The starting design was an 89-residue minibinder that lay with its third and fourth helices against the target, a thioredoxin-like fold domain-containing protein from a hydrothermal vent metagenome. All structures and binding outcomes described here were predicted from modelled interfaces, and none was measured.

Target sequence: MRVNIQLILGKQTTQSQATQNIWQSTCDDMALSLQVASTENEDGQLLVETLALRTLPALVVDSRVIAVGHPDKISATKILQSLKEKN

Starting binder sequence: MNKKIEKKLRKAVEILEKLGLSAFAKRVKKYLDSLSEEDKDVLLIQIQMVLEAIKEYAEENGLSEEEVAEIFKDELEEFFDEIIEFLLQ

Predicted structure:
């Protein structure tokens, strides 16, 4: 099963970097591919506009917002496990 | 203990009510018994992440948490509606 998982970051900070590392590590553990975009470039800005995102960071799967904010590793794992079980 | 997840979830819902997100809090209570323990855990995680995001936004912008919740009320209620629908499928 292949899903399109995108992490959309707002402003680049130490916290956004830690969040990216957590989502990337969790995707790696589960053999999932993660795409990362940031509102600091045009691709991220377009995604925010297209999906009408107002809360960032946001994890988006197949054009649906699945999570917002800053998870710890355990929380991220549970969210992605739920995604795999229901897809 | 599985009962601890439900207790934490009910407490998180009370916080949402105090922030003015009472329509969503009522909907969570309505479907609480229909969710598996694993789905309750995921719902709790999602609520906690949103509550933390509200707190951070409030701190960064010099706002109360209630003010932030009101600013994002429609978006938060839509997001939670989608999460509940996802969990119930």
């Amino acid at each position: 099963m292949r899903v399109n998982i995108q992490l959309i970051l707002g402003k680049q900070t130490t916290q956004s970097q830690a969040t990216q590392n957590i989502w990337q590590s969790t995707c790696d553990d589960m053999a999932l591919s993660l795409q990362v975009a940031s509102t600091e470039n045009e691709d991220g800005q377009l995604l925010v506009e297209t999906l009408a995102l107002r809360t960032l960071p946001a994890l988006v799967v197949d054009s649906r917002v699945i999570a917002v904010g800053h998870p710890d590793k355990i929380s991220a794992t549970k969210i992605l496990q739920s995604l795999k079980e229901k897809n | 203990m599985n009962k601890k997840i439900e207790k934490k979830l009910r407490k998180a819902v009370e916080i949402l009510e105090k922030l003015g997100l009472s329509a969503f809090a009522k909907r969570v209570k309505k479907y609480l018994d229909s969710l598996s323990e694993e789905d309750k855990d995921v719902l709790l995680i999602q609520i906690q992440m949103v509550l933390e995001a509200i707190k951070e936004y409030a701190e960064e912008n010099g706002l109360s948490e209630e003010e932030v919740a009101e600013i994002f009320k429609d978006e938060l209620e839509e997001f939670f509606d989608e999460i509940i629908e996802f969990l119930l499928q």

On the binder's third helix, D39 and D41 formed salt bridges with target K86 and K78, while I45 packed against the target helix bearing S75, K78 and I79. Binder Q46 hydrogen-bonded to the backbone of target I66, M49 rested on target G69 and P71, and E56 reached target Q15. On the fourth helix, F72 and E75 met the target loop at R54, F79 covered the target strand from V65 to V68, and F86 lay against target S82, L83 and K86. Every substitution below was made in the binder, and each candidate was built on, and compared with, the best design so far.

The first candidate was M49K/I83V. Binder M49 had packed on target G69 and P71, whereas I83 only grazed target V65 and I66. The variant's predicted interaction was far weaker than that of the starting design, and no reliable pose emerged. Placing a charged lysine against a nonpolar patch may have been costly, although the shortening of I83 could also have contributed.

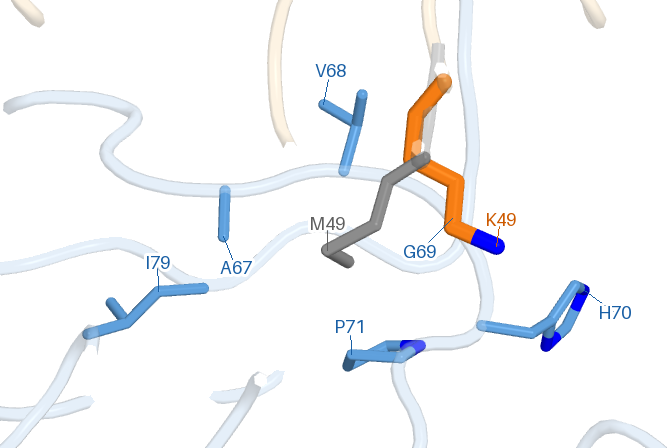
M49K near target G69, P71 and I79, with the old side chain in gray, the new one in orange and target residues in blue. These views use one predicted model apiece and draw its polar contacts as dashes; the text follows the consensus of the predictions, so the two can differ.

F72V/E75R altered two binder residues that packed on target R54, with E75 also forming a salt bridge to it. With both applied, predicted binding went down, and the complex could not be modelled with confidence. The pair removed an aromatic surface from the arginine and set a positive charge beside it, either of which could have been unfavorable.

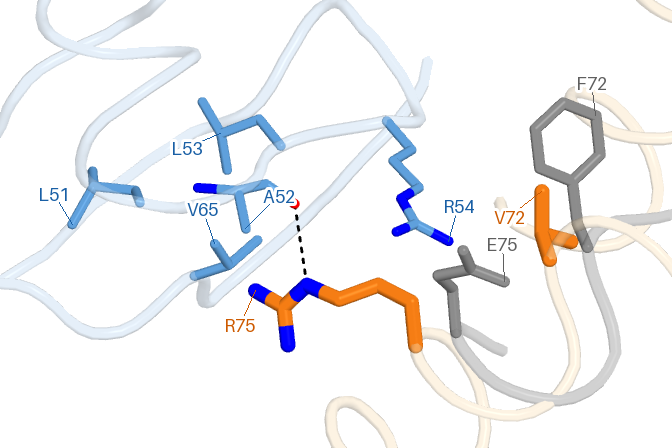
F72V/E75R beside target A52, L53 and R54.

A53W placed a large aromatic side chain on the third helix, where alanine had made no lasting contact with the target. It made predicted binding far stronger, and this candidate became the best design so far. The tryptophan packed on target T55 and V68 and hydrogen-bonded to the backbone of target L56. Elsewhere, binder Q46 and M49 gained packing on target I79, and binder I71 gained a backbone hydrogen bond to target R54. The indole probably filled vacant space between the target's loop and strand, with its NH anchoring the ring, and may have settled both helices more closely.

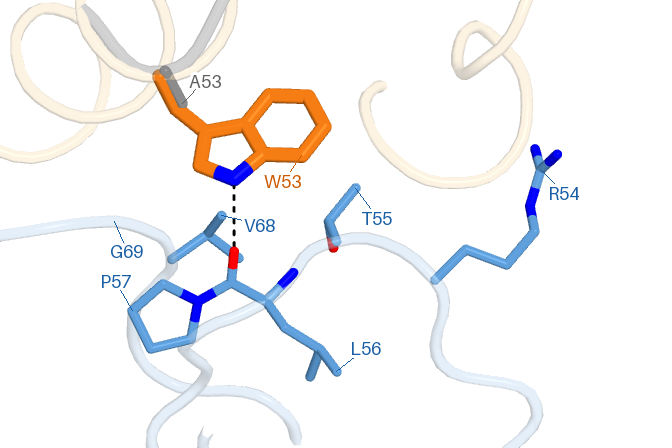
A53W among target T55, L56, P57 and V68.

In E56Y/F79Q, the binder gave up the glutamate that hydrogen-bonded to target Q15 and the phenylalanine that covered target V65 to V68. Predicted affinity fell. Y56 scarcely reached Q15, while Q79 hydrogen-bonded to target T55 but retained packing only on V65. A polar amide seemed a poor replacement for a ring on this hydrophobic strand, though this candidate alone could not separate the two substitutions.

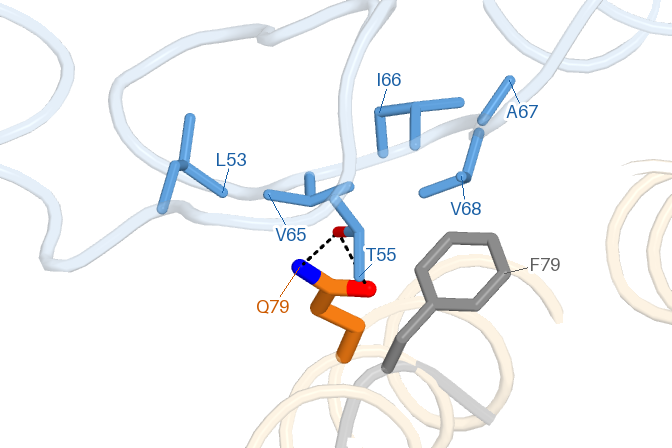
F79Q beside target T55 and the strand from V65 to V68.

E75P replaced a glutamate that, in the best design so far, packed on target L53, R54 and T55, hydrogen-bonded to the last two and formed a salt bridge with R54. The variant was predicted to be the weaker binder. Proline still packed on R54 and T55 but made none of the polar contacts. Loss of the charge was a likely cause, and proline may also have strained the fourth helix.

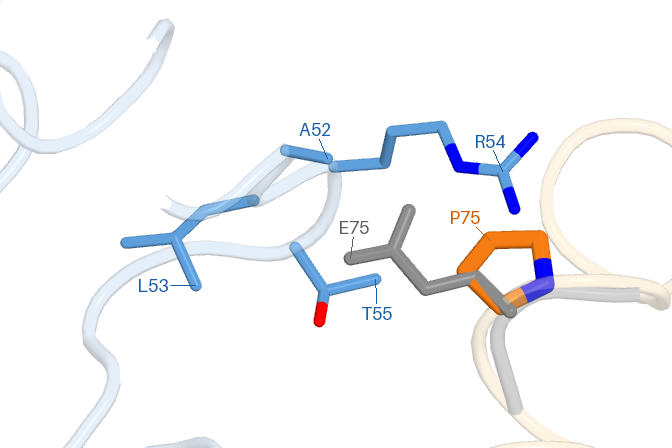
E75P against target L53, R54 and T55.

V42R lengthened a small binder side chain that packed on target S82. In this variant, the modelled interaction was weakened. The arginine nevertheless packed on target K78 and S82, hydrogen-bonded to S82 and the K78 backbone, and formed a salt bridge with target E85. These added contacts did not explain the loss, although the cost of ordering and partly desolvating a long, charged side chain may have outweighed them.

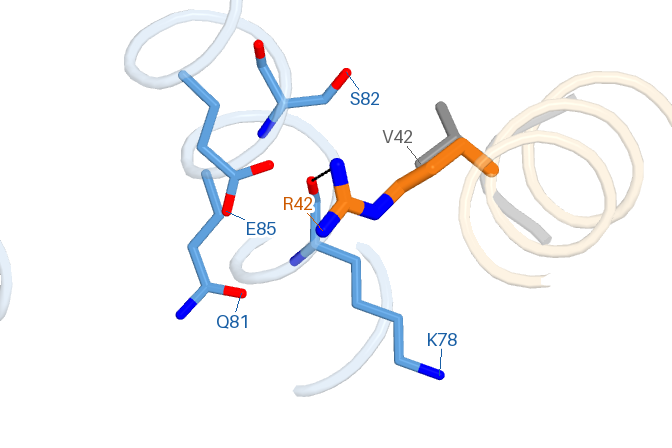
V42R near target K78, S82 and E85.

E56S/F86Y changed the binder's hydrogen-bond partner for target Q15 and the ring that lay on target S82, L83 and K86. The predicted interaction kept roughly the strength of the best design so far, and the pair was not carried forward. S56 had no persistent contact, while Y86 preserved the packing and added hydrogen bonds to the backbone of S82 and L83. Either both changes mattered little, or a gain at one offset a loss at the other.

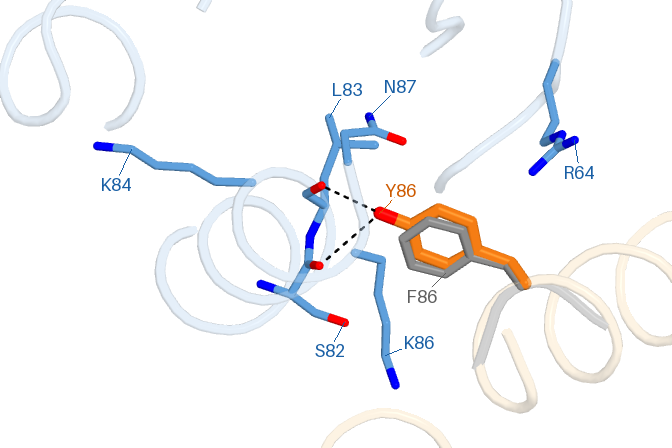
F86Y alongside target S82, L83 and K86.

E78D shortened a glutamate on the binder's fourth helix that made no regular contact with the target. With this substitution, predicted binding stayed about level. The aspartate also remained clear of the target, so a change that conserved the charge presumably had little to disturb.

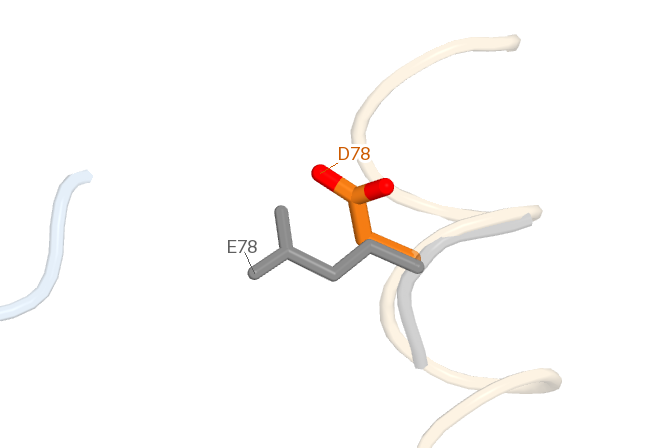
E78D, with no target residue close enough to be drawn.

E82D made the same exchange one helical turn along, where the glutamate brushed target R64 and V65. It made no appreciable difference to predicted binding, and glutamate was retained. The aspartate only skimmed R64. Neither acid formed a salt bridge with that arginine, which suggested that the position was peripheral.

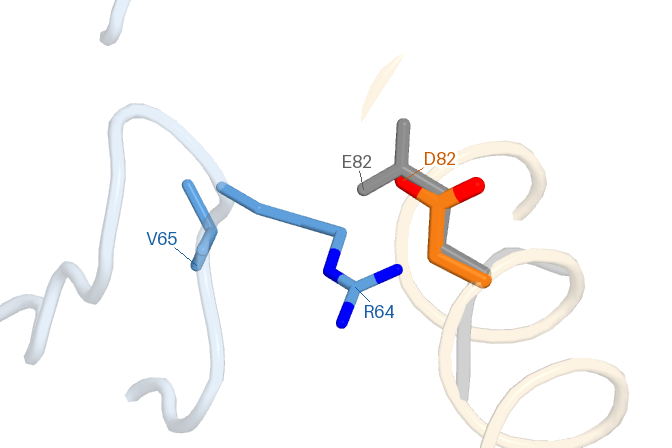
E82D near target R64 and V65.

M49S/E82L combined a substitution at the same lightly touching glutamate with one at the methionine, which now packed on target G69, P71 and I79. Predicted affinity declined. L82 packed on target R64, but S49 made only a glancing contact with target V68, and binder F72 lost its packing on target T55. The uncovered nonpolar patch was the more plausible cause, although neither substitution was tested alone.

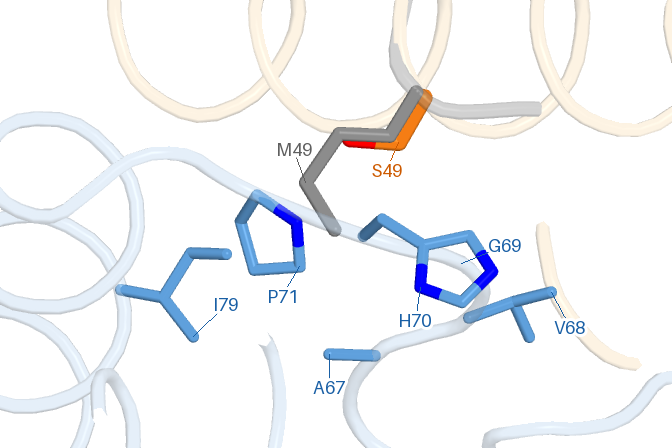
M49S facing target V68, G69, P71 and I79.

Q46E/E75R changed the glutamine that hydrogen-bonded to the target I66 backbone and packed on target I79, together with the glutamate that engaged target L53 to T55. Against the best design so far, this was predicted to be the poorer binder. E46 kept the packing but lost the hydrogen bond. R75 packed on target R54, bringing like charges together, and binder I71 lost its backbone hydrogen bond to that residue. Repulsion at R54 and an unpaired acid beside I79 could both have contributed.

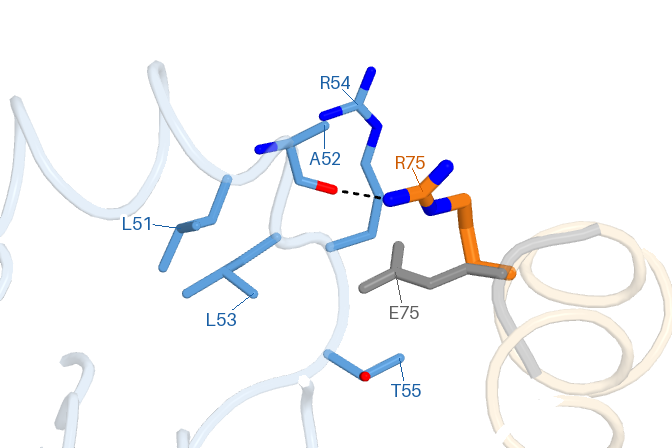
E75R next to target L53, R54 and T55.

E75D shortened that same glutamate, the binder's salt-bridge partner for target R54, by one methylene group. The modelled interaction was essentially preserved, and E75 stayed in place. Aspartate kept the salt bridge and the packing on R54, while losing the hydrogen bonds and the contacts with target L53 and T55. Set beside the proline and arginine variants, this suggested that the negative charge mattered more than the wider network.

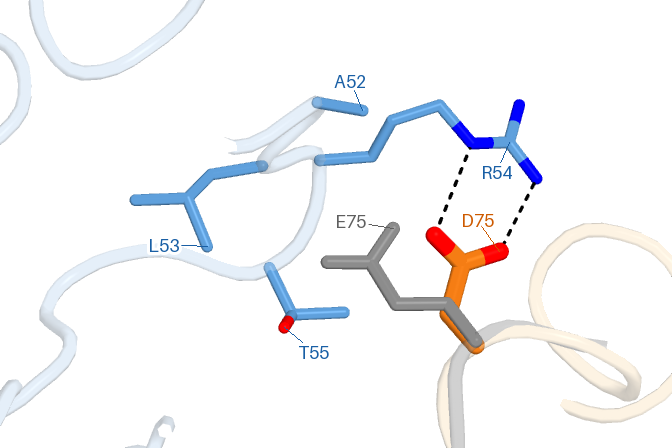
E75D near target R54 and T55.

E56Y was next made alone, replacing the glutamate that hydrogen-bonded to target Q15. The predicted interaction held at about the same strength, so the tyrosine was not adopted. This time it both hydrogen-bonded to Q15 and packed against it, and binder W53 gained packing on target G69. Position 56 therefore appeared tolerant, which pointed to F79Q as the likelier source of the loss in E56Y/F79Q.

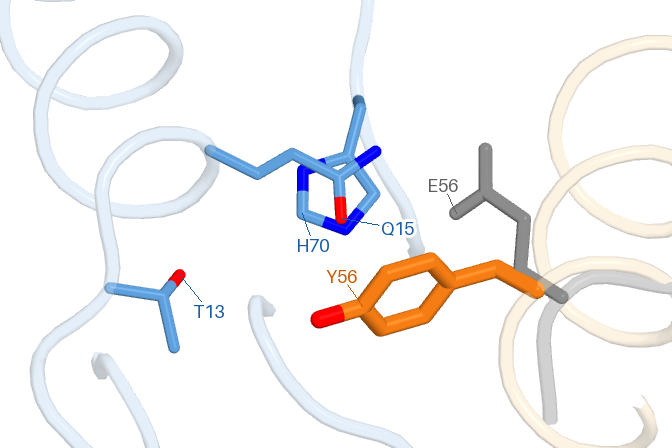
E56Y near target T13, Q15 and H70.

D39E/M49F extended the binder aspartate that paired with target K86 and put a ring in place of the methionine on target G69, P71 and I79. With these substitutions, predicted binding dropped sharply, and no dependable pose was obtained. Because D39E conserved the charge, a rigid ring fitting badly where methionine could flex was the more natural explanation, but without a pose or single variants it remained an inference.

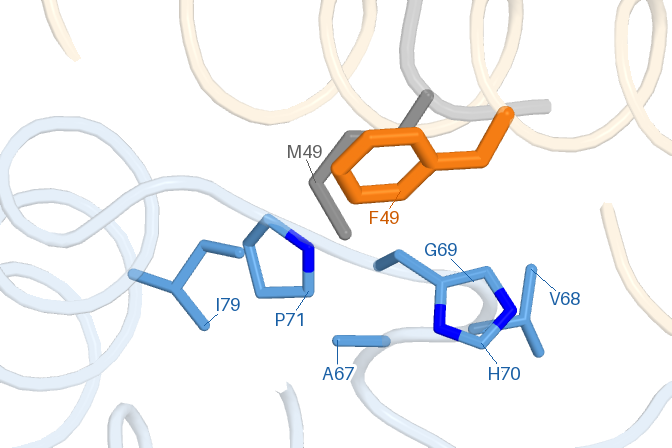
M49F beside target G69, P71 and I79.

Q46H/I47V changed adjacent residues of the third helix. Q46 had hydrogen-bonded to the target I66 backbone and packed on target I79, whereas I47 had no sustained target contact. The pair made predicted binding stronger and was carried forward with A53W as the best design so far. H46 gave up the hydrogen bond and packed on target A67 as well as I79, while V47 stayed off the interface. The flat imidazole may have suited this nonpolar surface better than an amide, though an indirect effect of V47 could not be excluded.

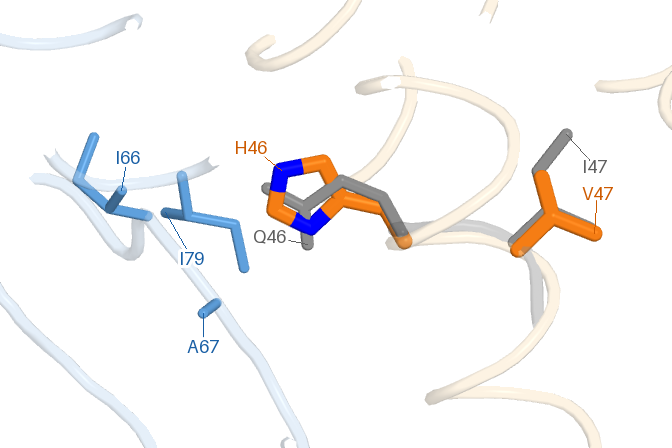
Q46H/I47V near target I66, A67 and I79.

E82G removed the binder side chain that lightly touched target R64 and V65. Predicted affinity stayed much the same, and the substitution was not kept. Glycine made no lasting contact, which supported the view that this side chain contributed little to the interface.

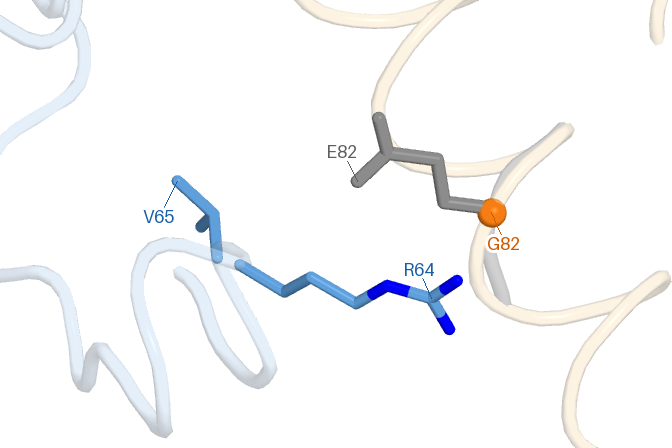
E82G opposite target R64 and V65.

W53S exchanged the tryptophan, which packed on target T55 and V68 and hydrogen-bonded to the target L56 backbone, for a small polar residue. The variant was predicted to be a much weaker binder than the best design so far. Serine merely grazed target G69 and H70, and binder E75 lost its packing on target L53. Like the original alanine, serine was probably too short to bridge the loop and strand.

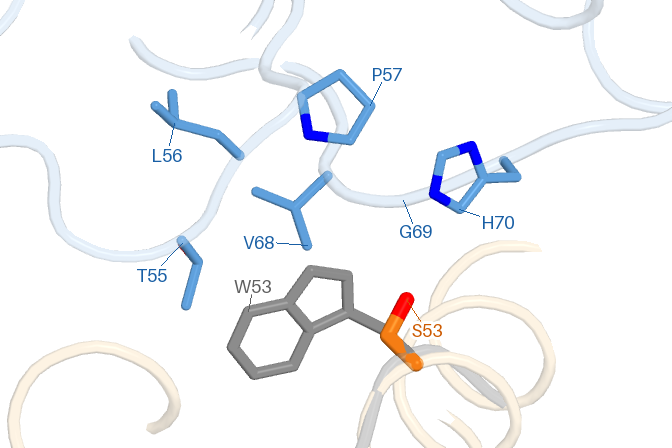
W53S among target T55, L56, V68, G69 and H70.

W53L put a medium-sized hydrophobic side chain in place of the same tryptophan, with its contacts to target T55, L56 and V68. The predicted interaction was weakened, though less severely than with serine. Leucine packed only on target G69 and could not donate a side-chain hydrogen bond. Hydrophobic bulk thus appeared to help, but not to replace the reach and polar NH of the indole.

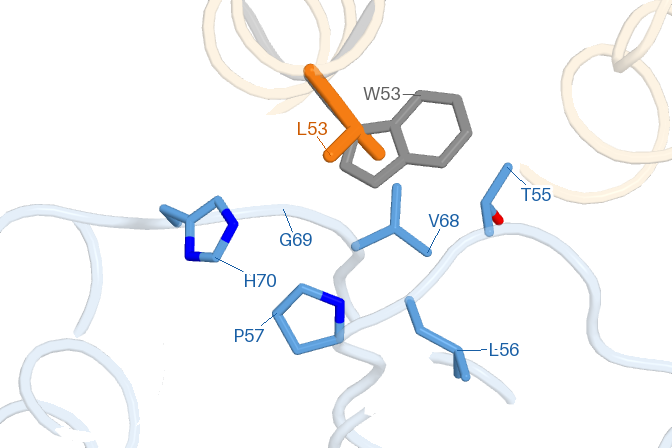
W53L among target T55, L56, V68 and G69.

The best design overall carried Q46H/I47V/A53W. It had a confidently modelled interface and was predicted to bind far more strongly than the starting design.

Final binder sequence: MNKKIEKKLRKAVEILEKLGLSAFAKRVKKYLDSLSEEDKDVLLIHVQMVLEWIKEYAEENGLSEEEVAEIFKDELEEFFDEIIEFLLQ

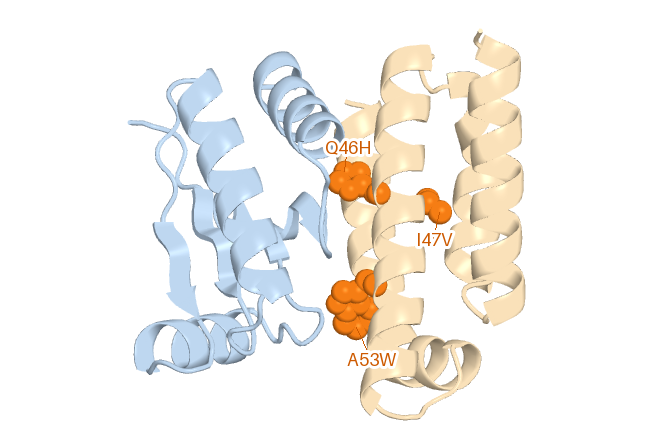
The whole final complex, with the target in pale blue, the binder in pale orange and the side chains of Q46H, I47V and A53W as orange spheres.

Against this target, the predictions favored a closely fitted, largely nonpolar core on the strand from V65 to V68 and its neighboring loops. The clearest preference was for tryptophan at binder position 53, spanning target T55 and V68 and bonding to the L56 backbone. Evidence from paired substitutions also supported phenylalanine at binder 79 over the strand, flexible methionine at 49 against target G69, P71 and I79, and histidine at 46, accompanied by V47, against target A67 and I79. Beside this core, the predictions favored an acid of either length at binder 75, facing target R54. Binder I45, F72 and F86, and the salt bridges from D39 and D41, completed the modelled interface, although their individual contributions were not isolated.

Binder positions 56, 78 and 82 tolerated the single substitutions tried and offered no predicted gain. The predictions disfavored smaller residues at 53, proline at 75 and arginine in place of the compact valine at 42. Less directly, they argued against a positive charge facing target R54, a polar residue at binder 79, and lysine, serine or phenylalanine at 49. Overall, they favored filling the central site and pairing with R54 over adding polar contacts around the rim.